Q: The target is a bacterial putative toxin-antitoxin system toxin component of the PIN family.

Target sequence: MIRFVPDTNVLASATIVKGSIPHQIIQAWLRGEAELATSPVLLQELYSVLSRPRIQKYQWMTPEEVAELFRLLTRLAILASGERRVQVIAADPADDFVLSAAVETQAHYIVSGDHHLLEVKAYQGGRIVTPGEFIEILKHRRQEG

Starting antibody Fv, numbered sequentially along each chain: VH: QVQLQQSRAELARPGASVKMSCKASGYSFKYYIMQWVKQRPGQALEWIGYINPHYGIIKNNQKFKDKATLTADKSSSTAYMQLSSLTSDDSAVYYCAREEGLEDYWGQGTTLTVSS VL: DIVLTQSPAILSVTPGDSVSLSCRASQSVSFFLHWYQQRSHESPRLLITYANNLASGIPSRFSGNGSGTDFTLNINSVETEDFGMYFCQQVLGESLTFGGGTKLEIK

Backbone model:
Amino acid sequence: MIRFVPDTNVLASATIVKGSIPHQIIQAWLRGEAELATSPVLLQELYSVLSRPRIQKYQWMTPEEVAELFRLLTRLAILASGERRVQVIAADPADDFVLSAAVETQAHYIVSGDHHLLEVKAYQGGRIVTPGEFIEILKHRRQEG
Amino acid sequence: QVQLQQSRAELARPGASVKMSCKASGYSFKYYIMQWVKQRPGQALEWIGYINPHYGIIKNNQKFKDKATLTADKSSSTAYMQLSSLTSDDSAVYYCAREEGLEDYWGQGTTLTVSS
Amino acid sequence: DIVLTQSPAILSVTPGDSVSLSCRASQSVSFFLHWYQQRSHESPRLLITYANNLASGIPSRFSGNGSGTDFTLNINSVETEDFGMYFCQQVLGESLTFGGGTKLEIK
């Protein structure tokens, strides 16, 4: 089973545009087509982002649906302990939390649109890909299976 | 107004099974997990498991894996818990509870007495 | 499995006292901790979500703080209706574990 760590913006974007690539990735996870991995610190960052009035103003998901998604992530995702520390990207420590979660959970992919992460390309066995690249990887897996 | 109405008290013999219900009203049943909690007299709350009616996702405490079976019927907004192979240790009050939000609700509890 | 340890097990106070109840997790649960009150012969009710968010209809004399492994429920100026059991619950991961409880009783 493919395991991936999405960054916080990918998860937040799923709540903003119905049918977007981030939304499709979340739906694929909920259908059991891939394993989503994350960490407590990334979930805390997501909670903060989803609580911003600017984000809430543009969400296609209702407050109930956003709350449900957050609860599903906290309960069903594979959770890194958060004990592993990396310092790869000085400009954005939040990106280092994504790398830490991926290493700790042995994720095959890191899914991000952030160019700082994408420039790393791969970290300790995990490939860093865009949401568009990741959804294509999942489509090929469905065709094989 | 949110309400969780649990089925009435049960009296059962060792080795039997019982099925309890929790009927929800006043909210969108499918978007919230329904958890089940055991409490023996004077004891702590013990989490049994939950069901997410939207996706049919069920998680159980390993202690209750072979004891409790959780189901839900979205059309009637009702959650069910079946307890099997009853022993005296199963005598307790059982609560259903809609999980968190700032508006959280618990059922009134169903008392199960298992005696020979 | 995450174990939640509540202390003290029993806290005897006089109405008007301010108290703090402790919940300690065996590993970090970040802010994923809820607090519940259970009065005698009643169902539990939610007091605090996500460590420090006061639930709807709960008096402002209740507050929560902490993160990681150490959490505190504060009751400023205990009232007679506050006596009963208090439970913490962690809500991170597949299991939704409760602590053993603290009994708040009149001295």

A: All structures and binding outcomes here are computational predictions, and none has been measured.

Q: The first candidate is light-chain S30M in CDR-L1, where Ser30 hydrogen-bonds to target Gln44. Can I order it without worrying about losing binding?

A: No, predicted binding drops sharply, and the antibody can no longer be placed reliably on the target. Methionine removes the hydroxyl and adds length, so this spot probably needs a small polar partner for Gln44.

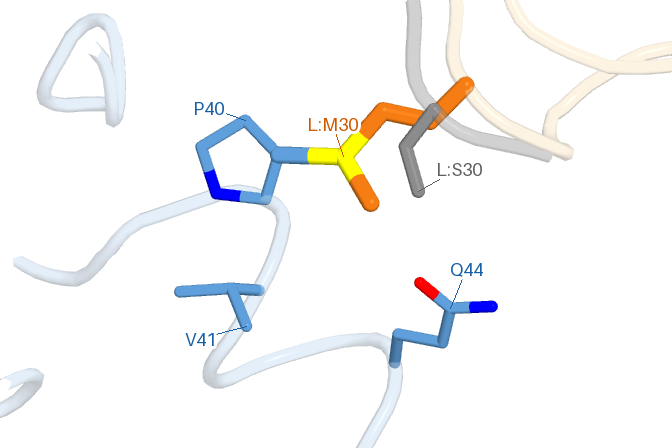
Light-chain S30M near target Pro40, Val41 and Gln44, with the old side chain gray, the new one orange and target residues blue. Only one of the repeated predictions is pictured each time, with dashes for its possible hydrogen bonds; the description keeps to bonds found in a majority of the models.

Q: Heavy-chain Glu99 in CDR-H3 lies against target Arg71 and forms a salt bridge with target Arg75. Is binding worse or better with E99Q?

A: Far worse in the prediction, with no dependable binding arrangement. Glutamine has nearly the same shape but no charge, which suggests that the negative charge is what counts beside these arginines.

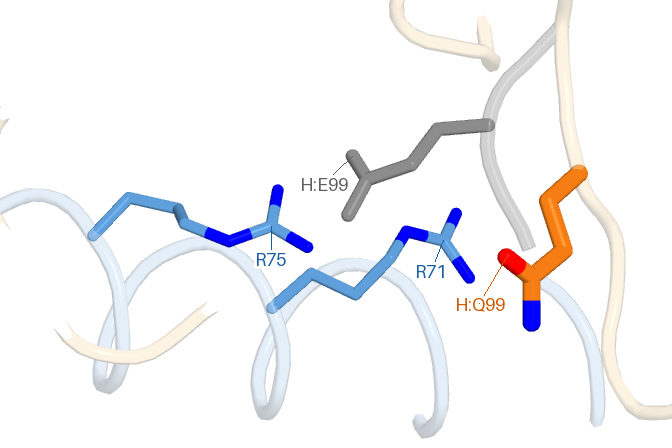
Heavy-chain E99Q laid onto the earlier design's pose, with target Arg71 and Arg75.

Q: Heavy-chain Pro53 in CDR-H2 makes no consistent target contact. Does P53A gain or lose affinity?

A: It gains predicted affinity and becomes the working design. Ala53 has no consistent contact either, but CDR-H1 engages differently. Heavy-chain Tyr32 now rests against target Glu68, while heavy-chain Ile33 gains a backbone hydrogen bond to Glu68 and touches target Leu72. Heavy-chain Tyr31 lets go of target Glu65 and Arg71. Removing the rigid proline may let the neighboring loops settle more favorably.

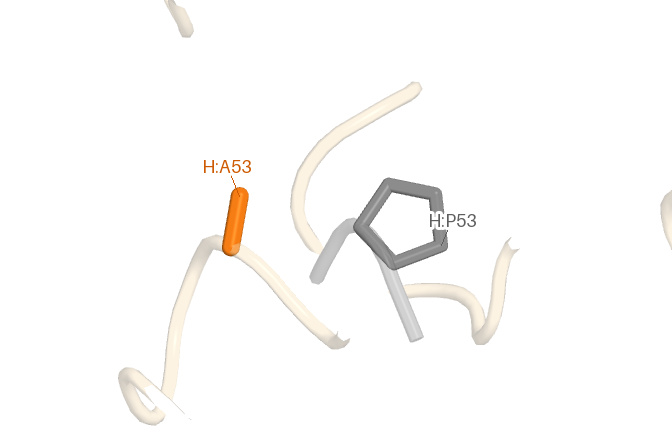
Heavy-chain P53A, with no target residue near enough to draw.

Q: Light-chain Val91 in CDR-L3 now only grazes target Thr74 and Arg75. Say we put in V91N: gain, loss or no real change?

A: A large predicted loss, leaving the complex uncertain. Such faint contacts hardly explain it, though the branched, nonpolar valine may help hold the loop in shape.

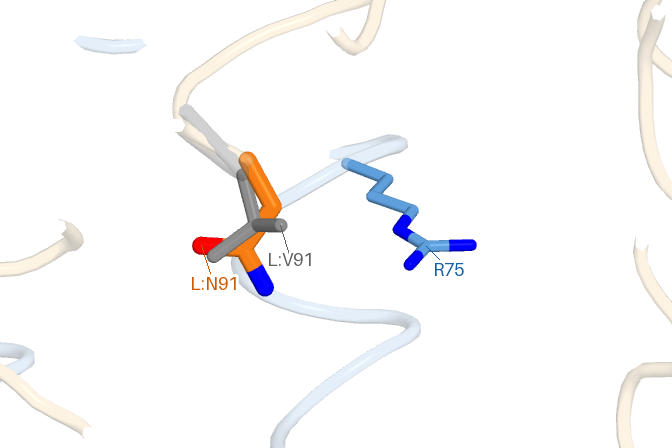
Light-chain V91N beside target Arg75.

Q: Heavy-chain Ile57 in CDR-H2 sits against target Leu76. Is the antibody a worse binder after I57M?

A: Yes, it is predicted to bind far worse. Yet Met57 keeps Leu76 and reaches target Arg75, while heavy-chain Ile33 and Tyr55 pick up target Arg71 and Leu72, respectively. These added contacts don't account for the drop. Perhaps the stiffer, branched isoleucine fits better than flexible methionine.

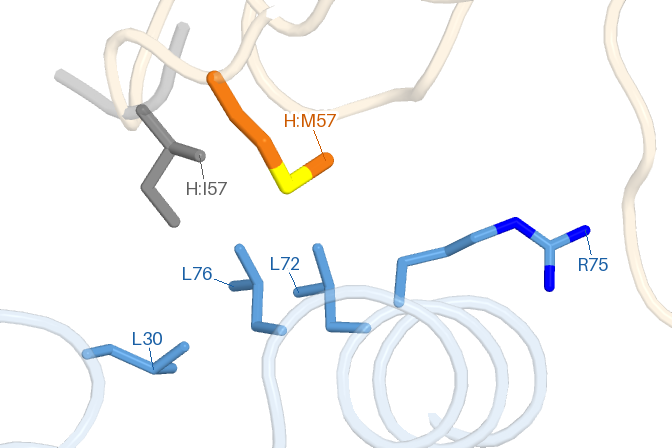
Heavy-chain I57M with target Leu30, Leu72, Arg75 and Leu76.

Q: Light-chain Leu96 in CDR-L3 leans on target Arg75. Is binding preserved with L96E?

A: No, it is expected to fall steeply, and no trustworthy complex emerges. Glutamate could in principle pair with arginine, but burying a charge where leucine sits may cost more than that pairing returns.

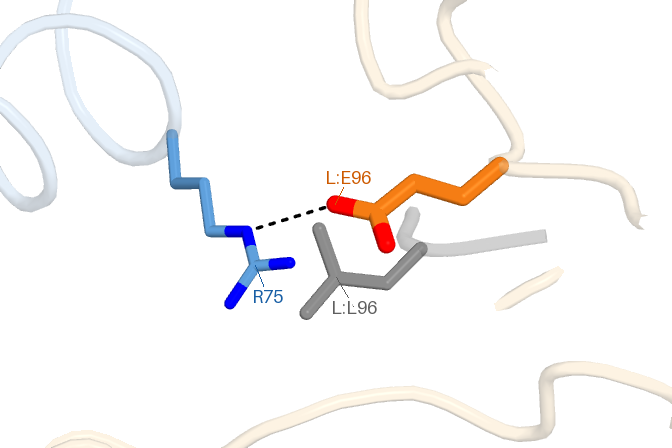
Light-chain L96E beside target Arg75.

Q: Light-chain Tyr50 in CDR-L2 nestles against target Tyr47 and Phe70. Could I order Y50V and expect to keep binding?

A: No, modelled binding drops heavily, and the antibody's placement becomes unclear. Valine is probably too short to replace the broad ring surface that meets these target aromatics.

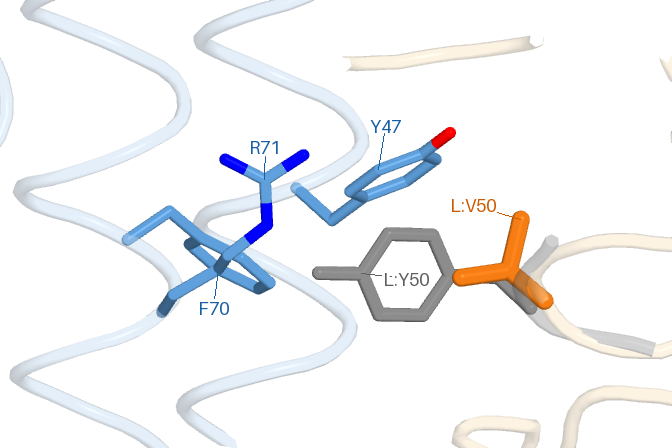
Light-chain Y50V with target Tyr47, Phe70 and Arg71.

Q: At that same contact with target Tyr47 and Phe70, is binding worse or better with light-chain Y50W?

A: Far worse by prediction, again without a reliable structure. Since both a smaller side chain and a larger aromatic fare badly, the site seems to need tyrosine's particular shape, or possibly its hydroxyl.

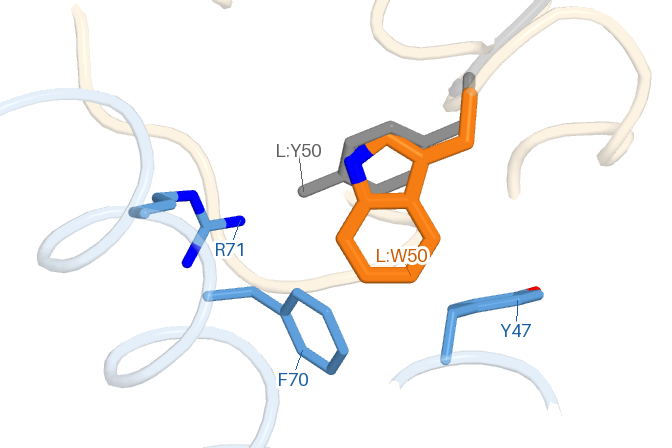
Light-chain Y50W with target Tyr47, Phe70 and Arg71.

Q: Light-chain Asn53 in CDR-L2 hydrogen-bonds to target Tyr47. Explain whether N53W gains or loses affinity against the working design.

A: It loses predicted affinity. Trp53 keeps a hydrogen bond to Tyr47 and spreads over target Tyr47, Val66, Ala67 and Phe70, but the antibody shifts. Heavy-chain Ile33 gains target Arg75, and heavy-chain Tyr55 gains target Leu76 and a hydrogen bond to the target Leu30 backbone. Meanwhile, heavy-chain Tyr32 loses its packing against target Glu64 and Glu68, and Ile33 its backbone bond to Glu68. Making room for the ring apparently costs more than it earns.

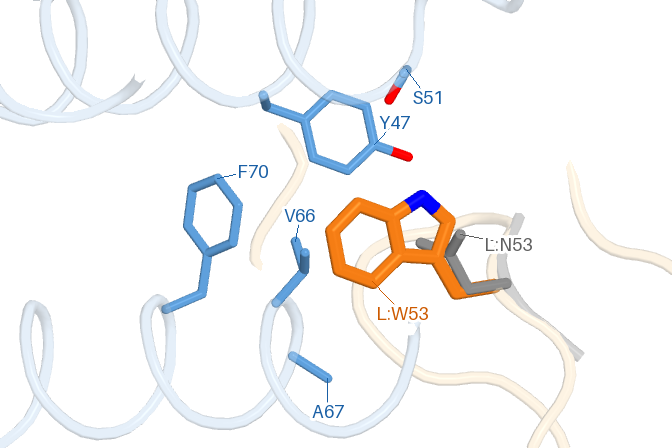
Light-chain N53W, with the old binder laid onto the new pose, near target Tyr47, Val66, Ala67 and Phe70.

Q: Suppose that partner of target Tyr47 becomes phenylalanine instead, light-chain N53F. Gain, loss or no real change?

A: A large computed loss, with no convincing placement. Bulky rings seem hard to accommodate here, and phenylalanine also lacks the side-chain hydrogen bonding that asparagine and tryptophan offer.

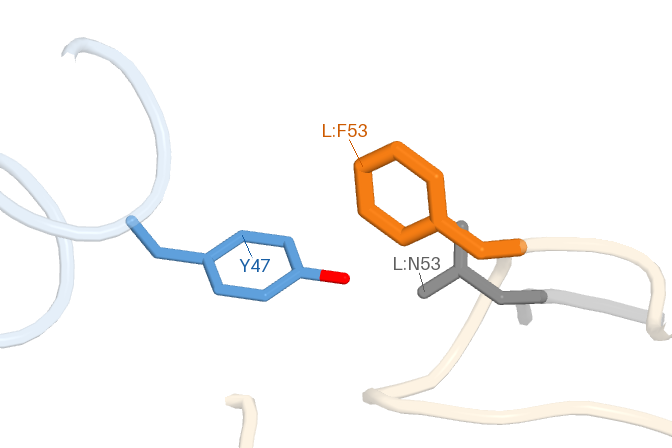
Light-chain N53F beside target Tyr47.

Q: Light-chain Phe32 in CDR-L1 fits against target Leu43, Phe70 and Thr74. Does F32W make a worse binder?

A: Yes, a much worse one in the prediction, and its contacts cannot be assigned with confidence. Phenylalanine probably fills this largely hydrophobic patch already, leaving little room for a larger ring system.

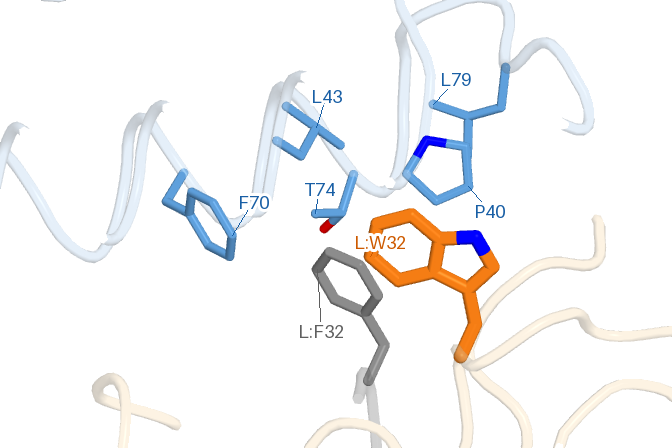
Light-chain F32W with target Pro40, Leu43, Phe70, Thr74 and Leu79.

Q: Heavy-chain Tyr55 in CDR-H2 hydrogen-bonds to target Gln27 and touches target Leu30. Is binding preserved with Y55M?

A: No, predicted binding is reduced. The antibody shifts, and Met55 meets target Trp29 and Leu76 instead. Heavy-chain Tyr31 gains target Leu30 and Leu72, and heavy-chain Ile33 gains target Arg75. As with light-chain N53W, however, heavy-chain Tyr32 stops packing against target Glu64 and Glu68, and Ile33 loses its backbone bond to Glu68. Tyr55 may help maintain the orientation those contacts need.

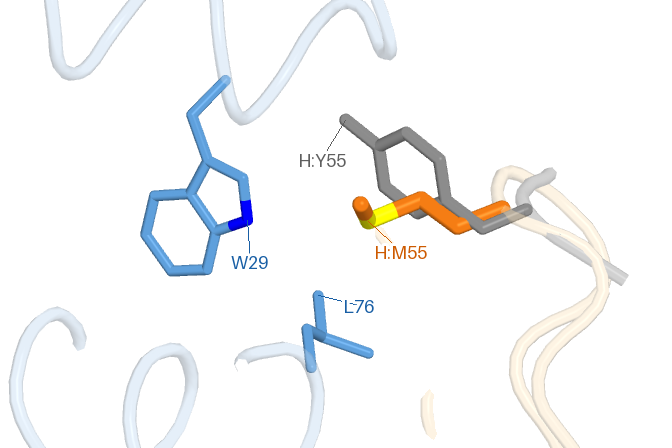
Heavy-chain Y55M, with the old binder laid onto the new pose, near target Trp29 and Leu76.

Q: Light-chain Glu94 in CDR-L3 just brushes target Arg75. Can I order E94S without fear of losing binding?

A: Yes, binding is predicted to improve, and this replacement joins heavy-chain P53A in the working design. Ser94 also only brushes Arg75, so the contacts don't explain the gain. A small, neutral residue may simply suit the loop better.

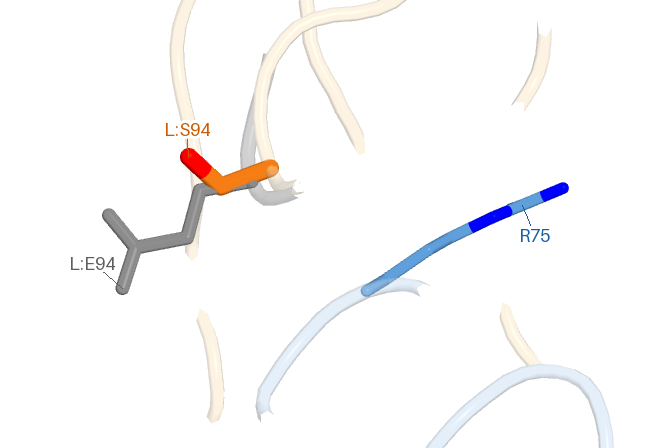
Light-chain E94S beside target Arg75.

Q: Light-chain Phe31 in CDR-L1 rests on target Gln44 and Tyr47. Is binding worse or better with F31D?

A: Far worse, as modelled. Asp31 makes no lasting contact with the target. A short, charged side chain presumably cannot supply the flat, nonpolar surface that phenylalanine lays against these residues.

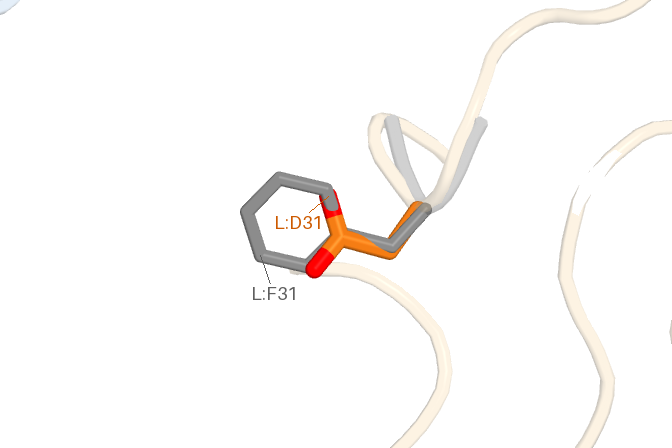
Light-chain F31D, with the old binder laid onto the new pose and no target residue near enough to draw.

Q: Heavy-chain Glu100 in CDR-H3 touches target Glu64, bringing like charges together. Does E100Q gain or lose affinity?

A: Neither; predicted affinity is about the same, and the working design keeps Glu100. Gln100 trades the Glu64 contact for a backbone hydrogen bond to target Arg71. The repulsion may be mild, or its relief may be offset by the lost packing.

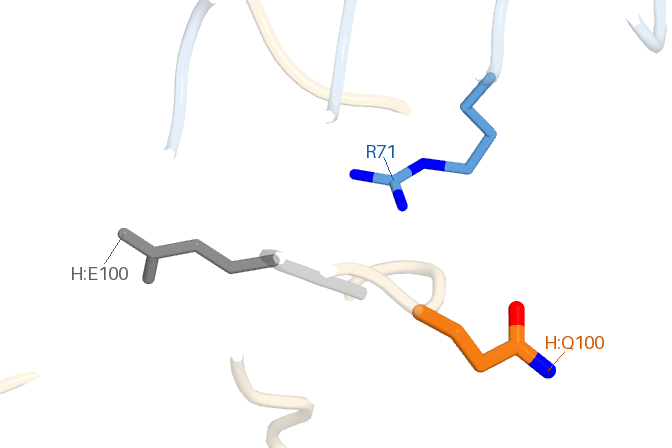
Heavy-chain E100Q, with the old binder laid onto the new pose, beside target Arg71.

Q: Light-chain Leu92 in CDR-L3 contacts target Leu79. Say we introduce L92W: gain, loss or no real change?

A: A large loss is predicted, with no well-defined complex. Tryptophan is hydrophobic too, but probably too bulky for the space that leucine occupies.

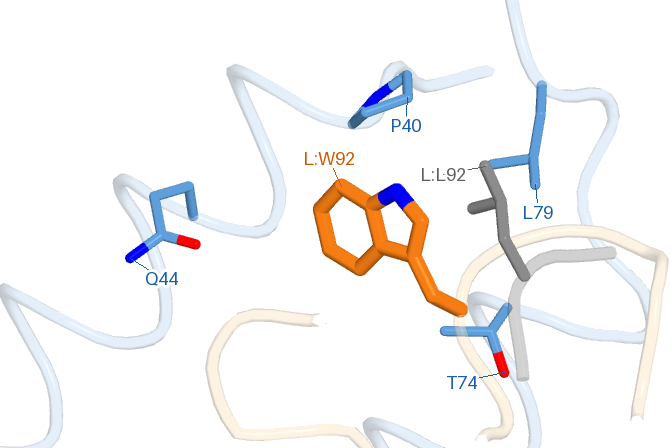
Light-chain L92W with target Pro40, Gln44, Thr74 and Leu79.

Q: Heavy-chain Ile33 in CDR-H1 touches target Glu68 and Leu72, with a backbone hydrogen bond to Glu68. Is the I33F candidate a worse binder than the working design?

A: No, it is predicted to bind better, and the replacement is kept. Phe33 retains those contacts and adds target Arg71 and Arg75. Its ring plausibly covers more of this helical face, including the arginines' long hydrocarbon stems. Light-chain Asn53 also gains packing against target Tyr47. The improvement comes despite light-chain Leu92 losing target Leu79, light-chain Leu96 losing Arg75, and light-chain Gly93 losing its backbone bond with target Thr74.

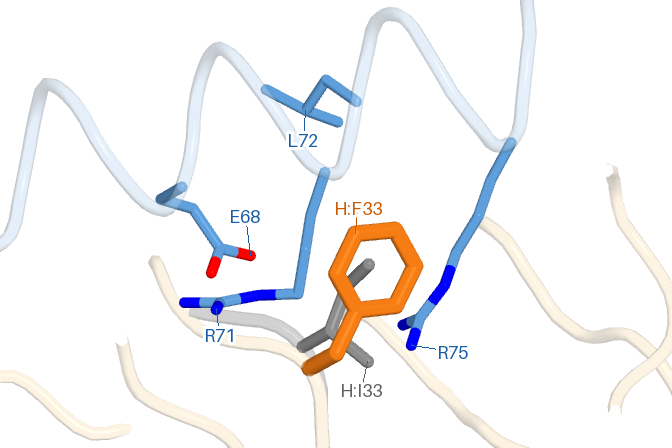
Heavy-chain I33F with target Glu68, Arg71, Leu72 and Arg75.

Q: Which design is best overall?

A: The one combining heavy-chain P53A and I33F with light-chain E94S. Its predicted binding is far better than the starting design's, and its interface is modelled with confidence.

Final sequence: VH: QVQLQQSRAELARPGASVKMSCKASGYSFKYYFMQWVKQRPGQALEWIGYINAHYGIIKNNQKFKDKATLTADKSSSTAYMQLSSLTSDDSAVYYCAREEGLEDYWGQGTTLTVSS VL: DIVLTQSPAILSVTPGDSVSLSCRASQSVSFFLHWYQQRSHESPRLLITYANNLASGIPSRFSGNGSGTDFTLNINSVETEDFGMYFCQQVLGSSLTFGGGTKLEIK

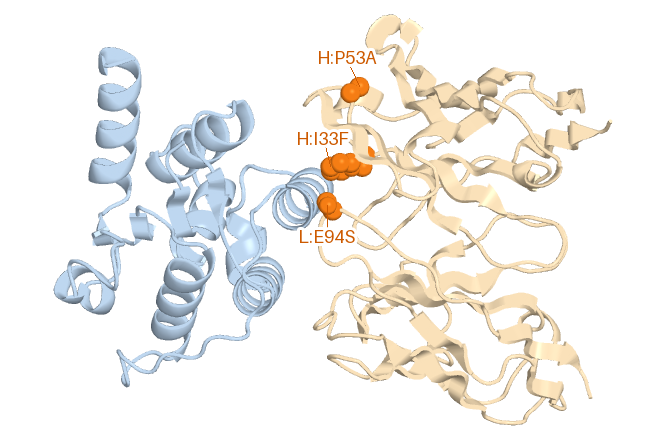
The whole final complex, with the target pale blue, the binder pale orange and side chains that differ from the start as orange spheres.

Q: What does this target want from a binder?

A: The predictions favor closely fitted side chains on a mostly helical surface. On the heavy chain, they favor a negative charge at position 99 for target Arg75, phenylalanine at 33 across target Glu68, Arg71, Leu72 and Arg75, tyrosine at 55 against target Leu30, and isoleucine at 57 against target Leu76. Keeping heavy-chain Tyr32 on target Glu64 and Glu68 also appears useful.

On the light chain, they favor small, polar Ser30 for target Gln44, and the rings of Phe31, Phe32 and Tyr50 over the patch around target Leu43, Tyr47 and Phe70. Positions with little direct contact matter too, with alanine preferred at heavy-chain 53 and serine at light-chain 94.

They argue against neutralizing heavy-chain Glu99 or putting methionine at heavy-chain 55 or 57. On the light chain, they disfavor methionine at 30, valine at 50, tryptophan at 32, 50 or 92, bulky rings at 53, and the polar or charged replacements tried at 31, 91 and 96. Extra contacts alone are a poor guide, especially when they move the heavy chain off its contacts with target Glu68.